Reading a nanobody interface on DdrOP3, one variant at a time

Target, the bacterial HTH-type transcriptional regulator DdrOP3 (possibly one domain of it): MNVNIQLGMRIKYLRIQNAWSQEDLAFEAEINKNYLSDLERGTRNPTLKIIEKIASAFKISISELCKGISTFSD
Starting binder, a nanobody of 115 residues: QVQLQESGGGLVQAGGSLRLSCAASGSISDDYLMTWYRQAPGKQREWVATMDSDGRTAYASSVEGRFTLSRDNAKNTVYLQMNSLKPEDTAVYYCNLLEDSSQYWGQGTQVTVSS

Modelled complex:
Amino acid sequence: MNVNIQLGMRIKYLRIQNAWSQEDLAFEAEINKNYLSDLERGTRNPTLKIIEKIASAFKISISELCKGISTFSD
Amino acid sequence: QVQLQESGGGLVQAGGSLRLSCAASGSISDDYLMTWYRQAPGKQREWVATMDSDGRTAYASSVEGRFTLSRDNAKNTVYLQMNSLKPEDTAVYYCNLLEDSSQYWGQGTQVTVSS
């Protein structure tokens, strides 16, 4: 499974666990809502800085945000 | 106040197929994750597959290519089509709904794959 798809599903999981809309997370992370929508779909290749902004919005580390994302992607 | 009901489990020979259903009663938001987990005796519960509210799917590597999620929005039901079943797929399968910070669990359905 593609690493960007894995990240997108992880972001959506955490967002819904926080009872946030995409607009809520986009506001908190200071990123564009449409860009976030594409991220959750796995159609963007985000920079480490974007990943950091999202992790900060959830008040977790980058390591925790990327939890469960495989390094053995096919 | 969502209740989930799994169905479709049973006994099947290796190489066979089953289709599991997870029917949700009550109102579901437009922003959710519906996940199948499974648990074999003496083992930890493991993730199998997830479908989001937009219909996107993700699968564990152990089932990818063999299991397929689908849904019927009119019935609030997600299906797990399980093909090319192996004895290692034997487990109780649980569906889980995550919405609005709440998780709802079904009671599980047994799948047994004989060799």

Numbering runs sequentially along each chain as shown, not by an antibody scheme. Every structure here is a computed model, and every verdict on binding is a prediction drawn from that model, not a measurement. Whether any of these designs really binds is unknown.

Helix-turn-helix proteins of this kind typically bind DNA. The site used here lies mostly on helices of the target, with Ile5, Met9, Lys12, Tyr13, Arg15, Ile16, Gln17 and Arg41, and it extends into loops at Ala19, Trp20 and Ser73. It therefore mixes positive charge (Lys12, Arg15, Arg41) with greasy and aromatic surface (Ile5, Met9, Tyr13, Ile16).

The starting nanobody meets this surface with all three of its binding loops. In CDR1, Asp31 forms salt bridges with target Lys12 and Arg15 and also lies against Ile16, while Leu33 covers Lys12 and Tyr13. In CDR2, Asp52 and Asp54 pair with Lys12, Ser53 hydrogen-bonds to it, Thr50 and Ala58 rest on Met9, and Arg56 sits beside target Arg41, a residue of the same charge. In CDR3, Leu98 nestles against Tyr13 and Ile16, and Ser101 shares a backbone-to-backbone hydrogen bond with Ile16. This design is the first current lead.

What happens when a charged CDR3 residue at the edge of the contact becomes neutral? The first variant carries the replacement Glu99Gln.

Result: it is predicted to strengthen binding and becomes the current lead. Glu99 only grazes target Ile16, and Gln99 does the same. The replacement removes a negative charge while keeping a similar size and polarity, but the listed contacts do not explain the gain.

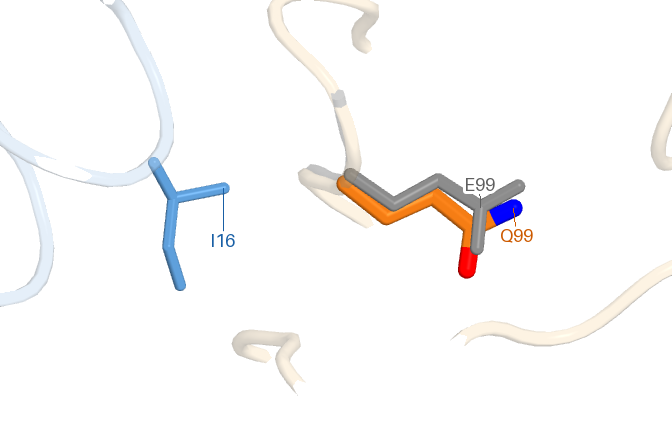
Close-up of Glu99Gln, with the old side chain in gray, the new one in orange and target residue Ile16 in blue. Here and below, any dashes link polar atoms that lie close in one sampled model; the description keeps to bonds found in a majority of the models.

Two positions along CDR3, what if the side chain is removed altogether? This variant makes the replacement Ser101Gly.

Result: it ranks higher than the current lead and takes its place. Ser101 shares a backbone-to-backbone hydrogen bond with target Ile16, and its side chain also hydrogen-bonds to the backbone of Gln17. Gly101 keeps the first bond and gives up the second. Elsewhere, the binder's Leu98 now reaches Gln17 and its Gln103 hydrogen-bonds to Tyr13. A likely reason is that the smaller residue lets the neighboring side chains fit more closely.

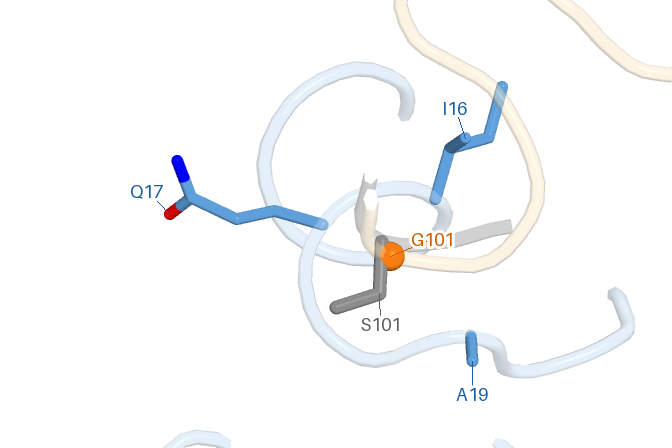
Close-up of Ser101Gly, with target residues Ile16, Gln17 and Ala19.

Can CDR1 do without its acid while CDR3 takes on a large aromatic? This variant combines Asp31Thr with Gly101Trp.

Result: it ranks far lower, and the current lead stays. In the lead, Asp31 pairs with target Arg15 and touches Ile16, while Gly101 holds its backbone bond to Ile16. For the variant, the model settles on no reliable placement, so no new contacts can be read. Loss of a negative charge and addition of bulk are both plausible causes, but the pair was changed together and this result cannot divide the blame.

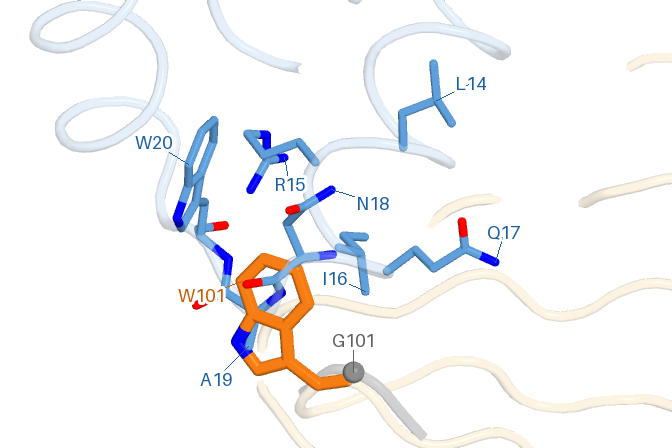
Close-up of Gly101Trp, the variant laid onto the earlier design's pose, with target residues Leu14 to Trp20.

What does the acid between positions 99 and 101 contribute? Here the replacement is Asp100Gly, again in CDR3.

Result: it ranks about level with the current lead, which is kept. Asp100 makes only marginal contact with target Ile16 and Ala19, and Gly100 is no different. The model also drops the salt bridge between the binder's Asp54 and Lys12 and the contact of Leu98 with Gln17, yet the ranking hardly moves. The simplest inference is that a side chain with so little contact has little to lose.

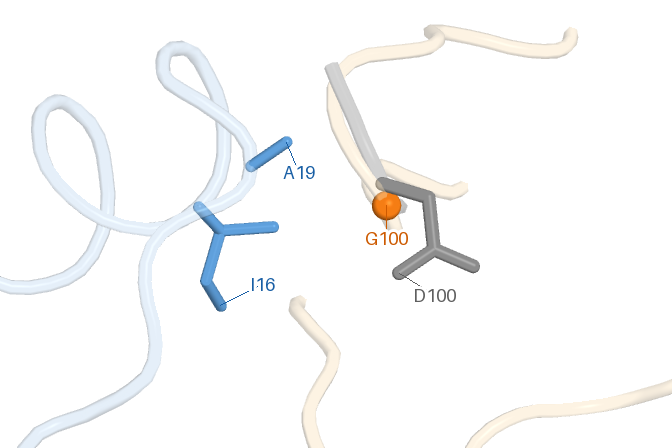
Close-up of Asp100Gly, with target residues Ile16 and Ala19.

Would an aromatic ring serve at CDR1 position 31, given that target Ile16 is close by? The replacement is Asp31Phe, on its own.

Result: binding is predicted to weaken greatly, so the lead is unchanged. Asp31 had both a salt bridge with target Arg15 and contact with Ile16. With Phe31 there is no dependable pose from which to read its contacts. Phenylalanine is greasy but uncharged, so it cannot replace the ionic pairing, which is the probable cost.

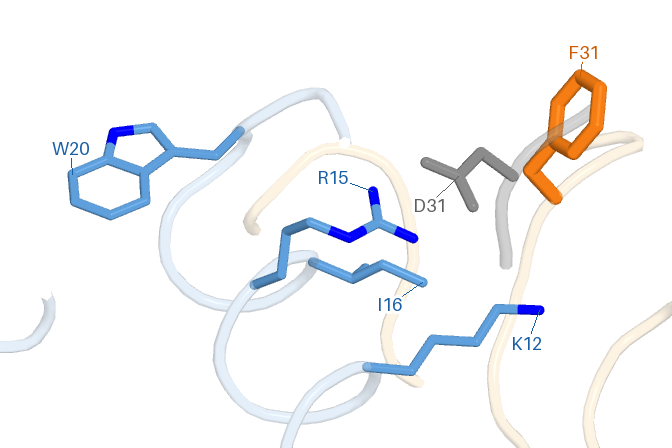
Close-up of Asp31Phe, with target residues Lys12, Arg15, Ile16 and Trp20.

How much does the exact shape of a greasy CDR3 residue matter? In this variant the replacement is Leu98Ile, a change between two side chains of the same composition.

Result: it ranks lower than the current lead, and the replacement is not carried forward. Leu98 lies against target Tyr13, Ile16 and Gln17. Ile98 keeps the first two but loses Gln17, and the hydrogen bond from the binder's Gln103 to Tyr13 disappears as well. Since greasiness is nearly the same, the different branching of isoleucine probably fits this spot less well.

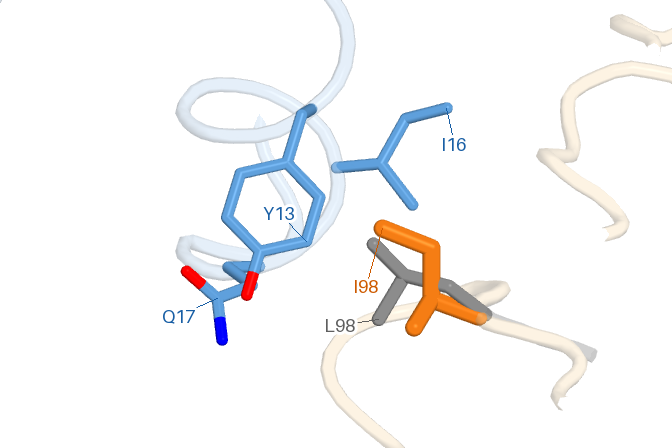
Close-up of Leu98Ile, with target residues Tyr13, Ile16 and Gln17.

And if the same position receives a much larger side chain? The replacement is Leu98Trp.

Result: a far weaker binder is predicted, and the lead holds. Trp98 still covers target Tyr13 and Gln17 but no longer rests on Ile16. The binder's Leu33 picks up Ile16 instead, while the Gln103 bond to Tyr13 is lost. Tryptophan offers more surface, but it is probably too bulky for the space that leucine fills.

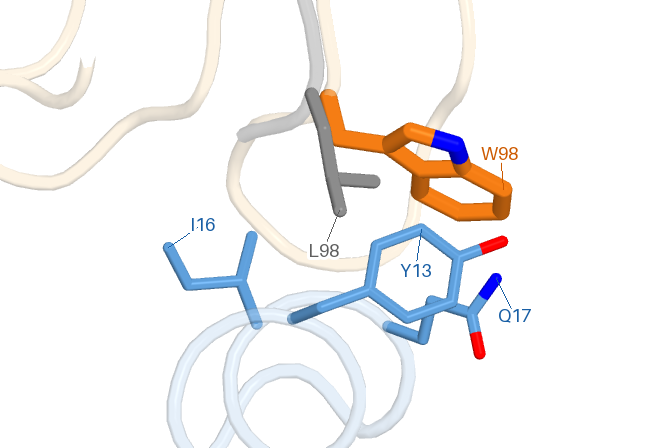
Close-up of Leu98Trp, with target residues Tyr13, Ile16 and Gln17.

The target site is rich in positive charge, so could another acid help in CDR3? This variant tests Gly101Asp.

Result: it falls far below the current lead, which remains in place. Asp101 preserves the backbone bond to target Ile16 and even adds contact with Gln17 and Ala19. In exchange, Leu98 loses Gln17 and Gln103 loses its hydrogen bond to Tyr13. The neighbors it touches are uncharged, so the new acid gains no ionic partner there, and its added size probably disturbs the loop.

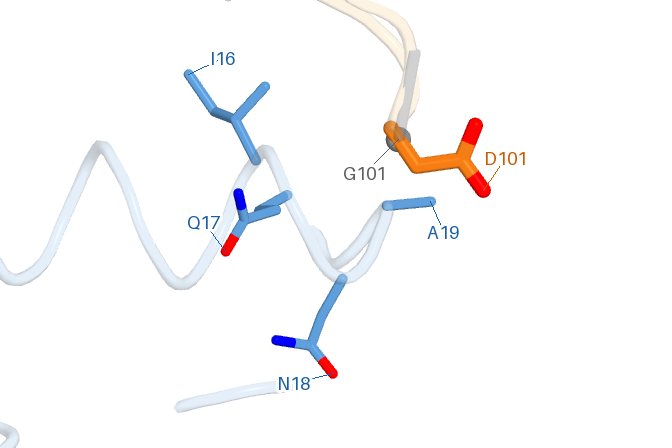
Close-up of Gly101Asp, with target residues Ile16, Gln17, Asn18 and Ala19.

Does an aromatic with a hydroxyl group do any better in CDR1? The replacement is Asp31Tyr.

Result: it too is predicted to weaken binding severely, and the lead does not change. The contacts at stake are again the salt bridge to target Arg15 and the touch on Ile16, and the modeled position of Tyr31 is too uncertain to describe. Tyrosine is polar at its tip but normally uncharged, so the missing negative charge remains the likeliest explanation.

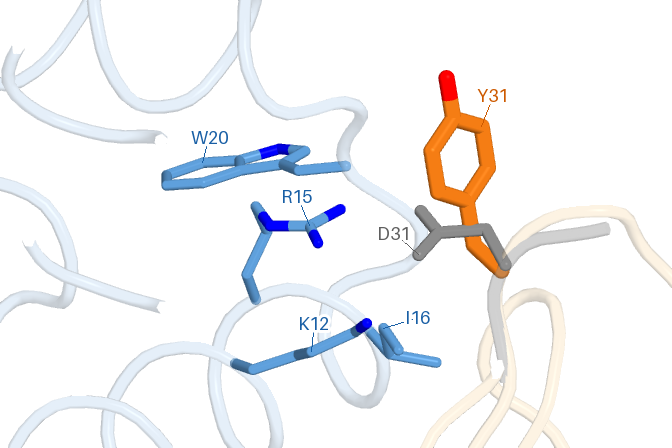
Close-up of Asp31Tyr, the variant laid onto the earlier design's pose, with target residues Lys12, Arg15, Ile16 and Trp20.

Back at position 100 of CDR3, what does a small methyl side chain do? The variant carries Asp100Ala.

Result: there is no real change in rank, and the current lead stays. Ala100 skims target Ile16 and Ala19 just as Asp100 does, and no other contact shifts. This fits the idea that the side chain here has little work to do.

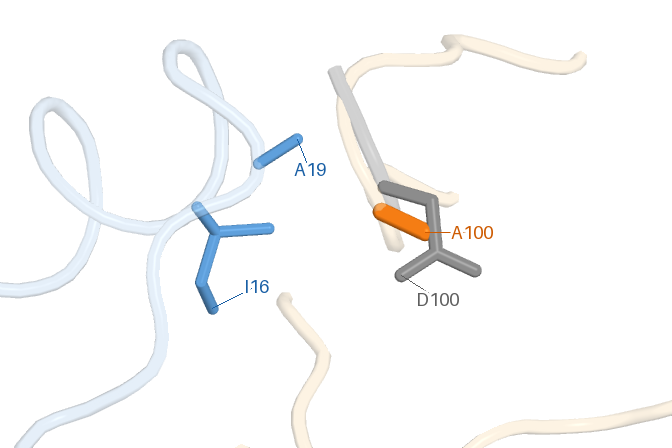
Close-up of Asp100Ala, with target residues Ile16 and Ala19.

In CDR2, can an aromatic ring stand in for an acid? The replacement is Asp54Tyr.

Result: it ranks below the current lead and is set aside. Asp54 forms a salt bridge with target Lys12. Tyr54 gives that up and lies against Arg41 instead. An uncharged ring beside positive residues probably recovers less than the acid provided.

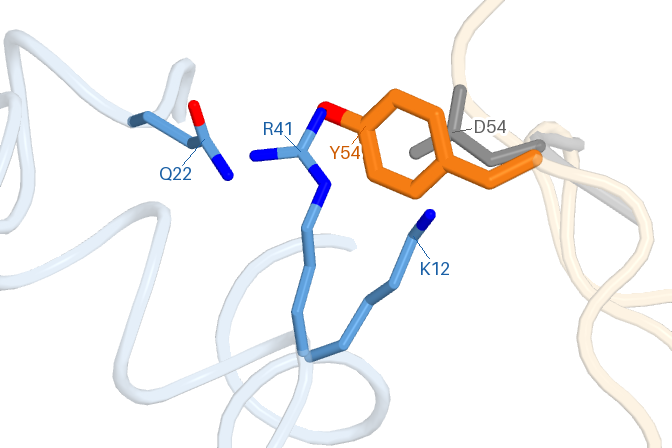
Close-up of Asp54Tyr, with target residues Lys12, Gln22 and Arg41.

Could two greasy replacements in CDR3 support each other? This variant joins Leu98Ile with Gly101Leu.

Result: the pair ranks far lower, and the lead is retained. Leu98 had its contacts with target Tyr13, Ile16 and Gln17, and Gly101 its backbone bond to Ile16, but the variant yields no trustworthy pose to compare. Leu98Ile alone cost less than this, so added bulk at position 101 may account for the rest, though that replacement was never tried by itself.

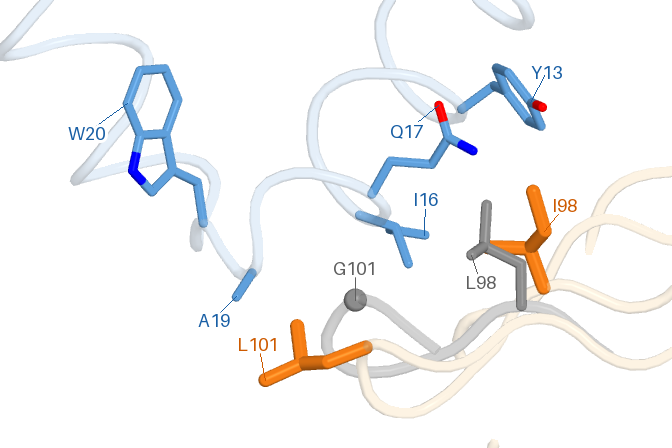
Close-up of Leu98Ile with Gly101Leu, with target residues Tyr13, Ile16, Gln17, Ala19 and Trp20.

What if CDR2 keeps its acid on a longer arm while CDR3 gains a ring? The replacements are Asp54Glu and Gln103His.

Result: binding is predicted to strengthen, and this variant becomes the current lead. Asp54 had paired with target Lys12, whereas Glu54 sits only lightly against Arg41. Gln103 had hydrogen-bonded to Tyr13, whereas His103 lies against that residue and hydrogen-bonds to Gln17. The aromatic, polar histidine suits both neighbors, which may contribute, but the two replacements arrived together and neither can claim the gain.

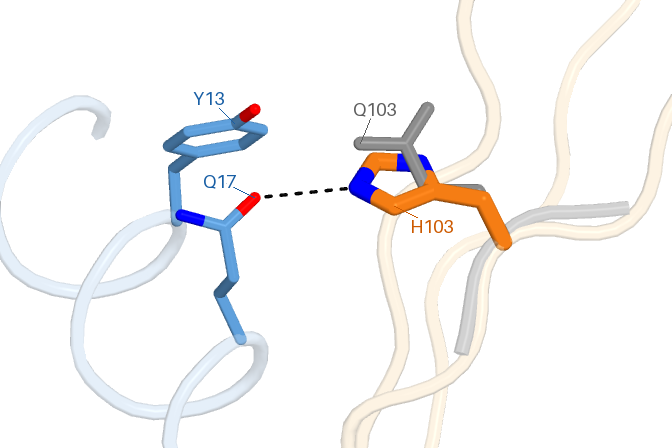
Close-up of Gln103His, with target residues Tyr13 and Gln17.

Does position 100 tolerate a long side chain of opposite charge? The variant carries Asp100Arg.

Result: it ranks about even with the current lead, which is kept. Arg100 has the same faint contact with target Ile16 and Ala19 as Asp100. Even a reversal of charge makes little difference, presumably because the side chain is barely involved.

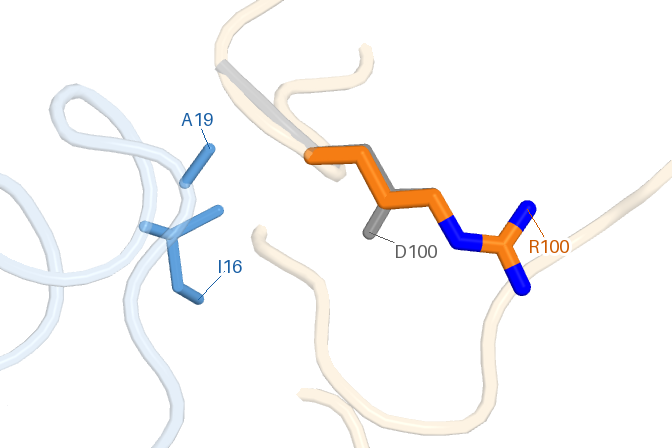
Close-up of Asp100Arg, with target residues Ile16 and Ala19.

Near the end of CDR2, does one methyl group matter? The replacement is Thr57Ser.

Result: the predicted binding is essentially unchanged, and the lead stands. Thr57 only brushes target Met9, and Ser57 has no steady contact at all. The binder's Arg56 gains a hydrogen bond to the backbone of Glu40, without a visible benefit in rank. So slight a contact probably had little to give.

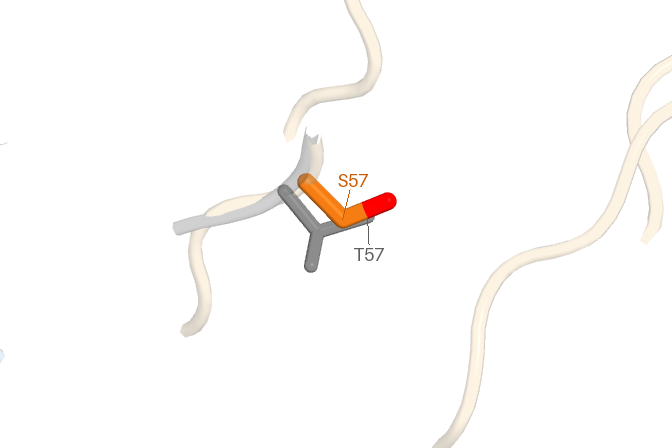
Close-up of Thr57Ser, with no target residue close enough to be drawn.

Beside it, what if a positive side chain becomes a greasy one? This variant makes the replacement Arg56Ile.

Result: it moves above the current lead and replaces it. Arg56 lay against target Arg41, and Ile56 lies against Met9 instead. The swap takes away a pairing of like charges and puts a greasy side chain on a greasy neighbor, which plausibly explains the gain.

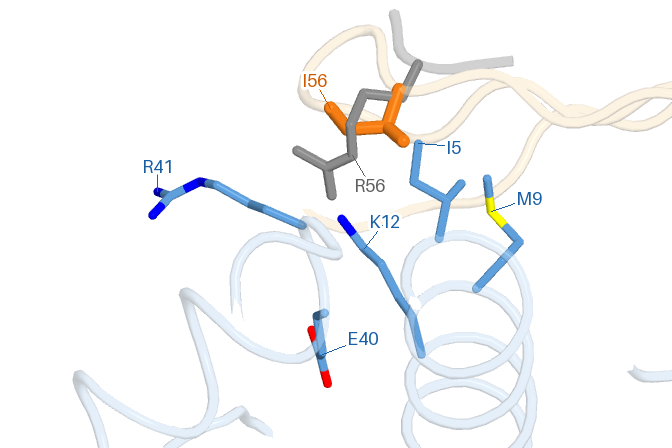
Close-up of Arg56Ile, with target residues Ile5, Met9, Lys12, Glu40 and Arg41.

That last lead is the best design overall, and it ranks far above the starting nanobody. It carries Glu99Gln, Ser101Gly, Asp54Glu, Gln103His and Arg56Ile. In its model, Glu54 forms a salt bridge with target Arg41.

Best design: QVQLQESGGGLVQAGGSLRLSCAASGSISDDYLMTWYRQAPGKQREWVATMDSEGITAYASSVEGRFTLSRDNAKNTVYLQMNSLKPEDTAVYYCNLLQDGSHYWGQGTQVTVSS

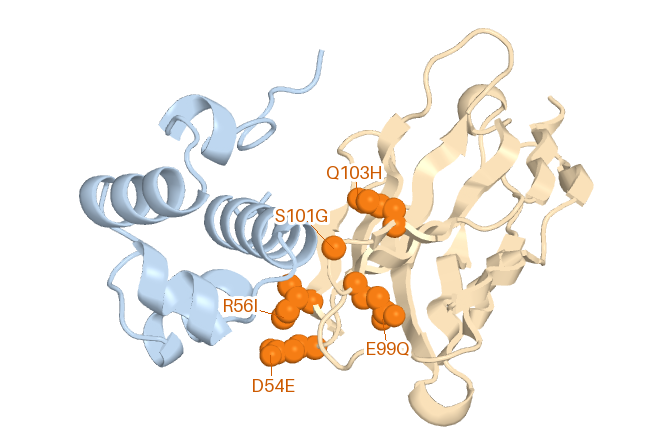
The whole final complex, with the target in pale blue, the binder in pale orange and the side chains that differ from the start as orange spheres.

What, then, does this target want from a binder? The predictions favor negative charge facing its basic residues. Asp31 is the clearest case: phenylalanine and tyrosine each rank far lower there, and threonine does too, though only alongside a second replacement. At position 54 an acid also looks preferable, since tyrosine ranks lower, while glutamate is accepted in a variant that also changed position 103. Asp52, which pairs with Lys12, fits the same pattern but was never varied.

Around Tyr13, Ile16 and Gln17, the predictions favor leucine at position 98, neither reshaped to isoleucine nor enlarged to tryptophan. Position 101 favors glycine: serine ranks lower, aspartate far lower, and tryptophan and leucine appear only in pairs that fail badly. Histidine at 103 is promising but not proven on its own. Near Met9, a greasy residue at 56 is preferred to a positive one beside Arg41.

Positions 100 and 57 look forgiving, so changes there promise little. Glutamine at 99 is favored over glutamate, for reasons the contacts leave open. The main things to avoid are losing the acid at 31, adding bulk at 98 or 101, and setting positive charge against Arg41.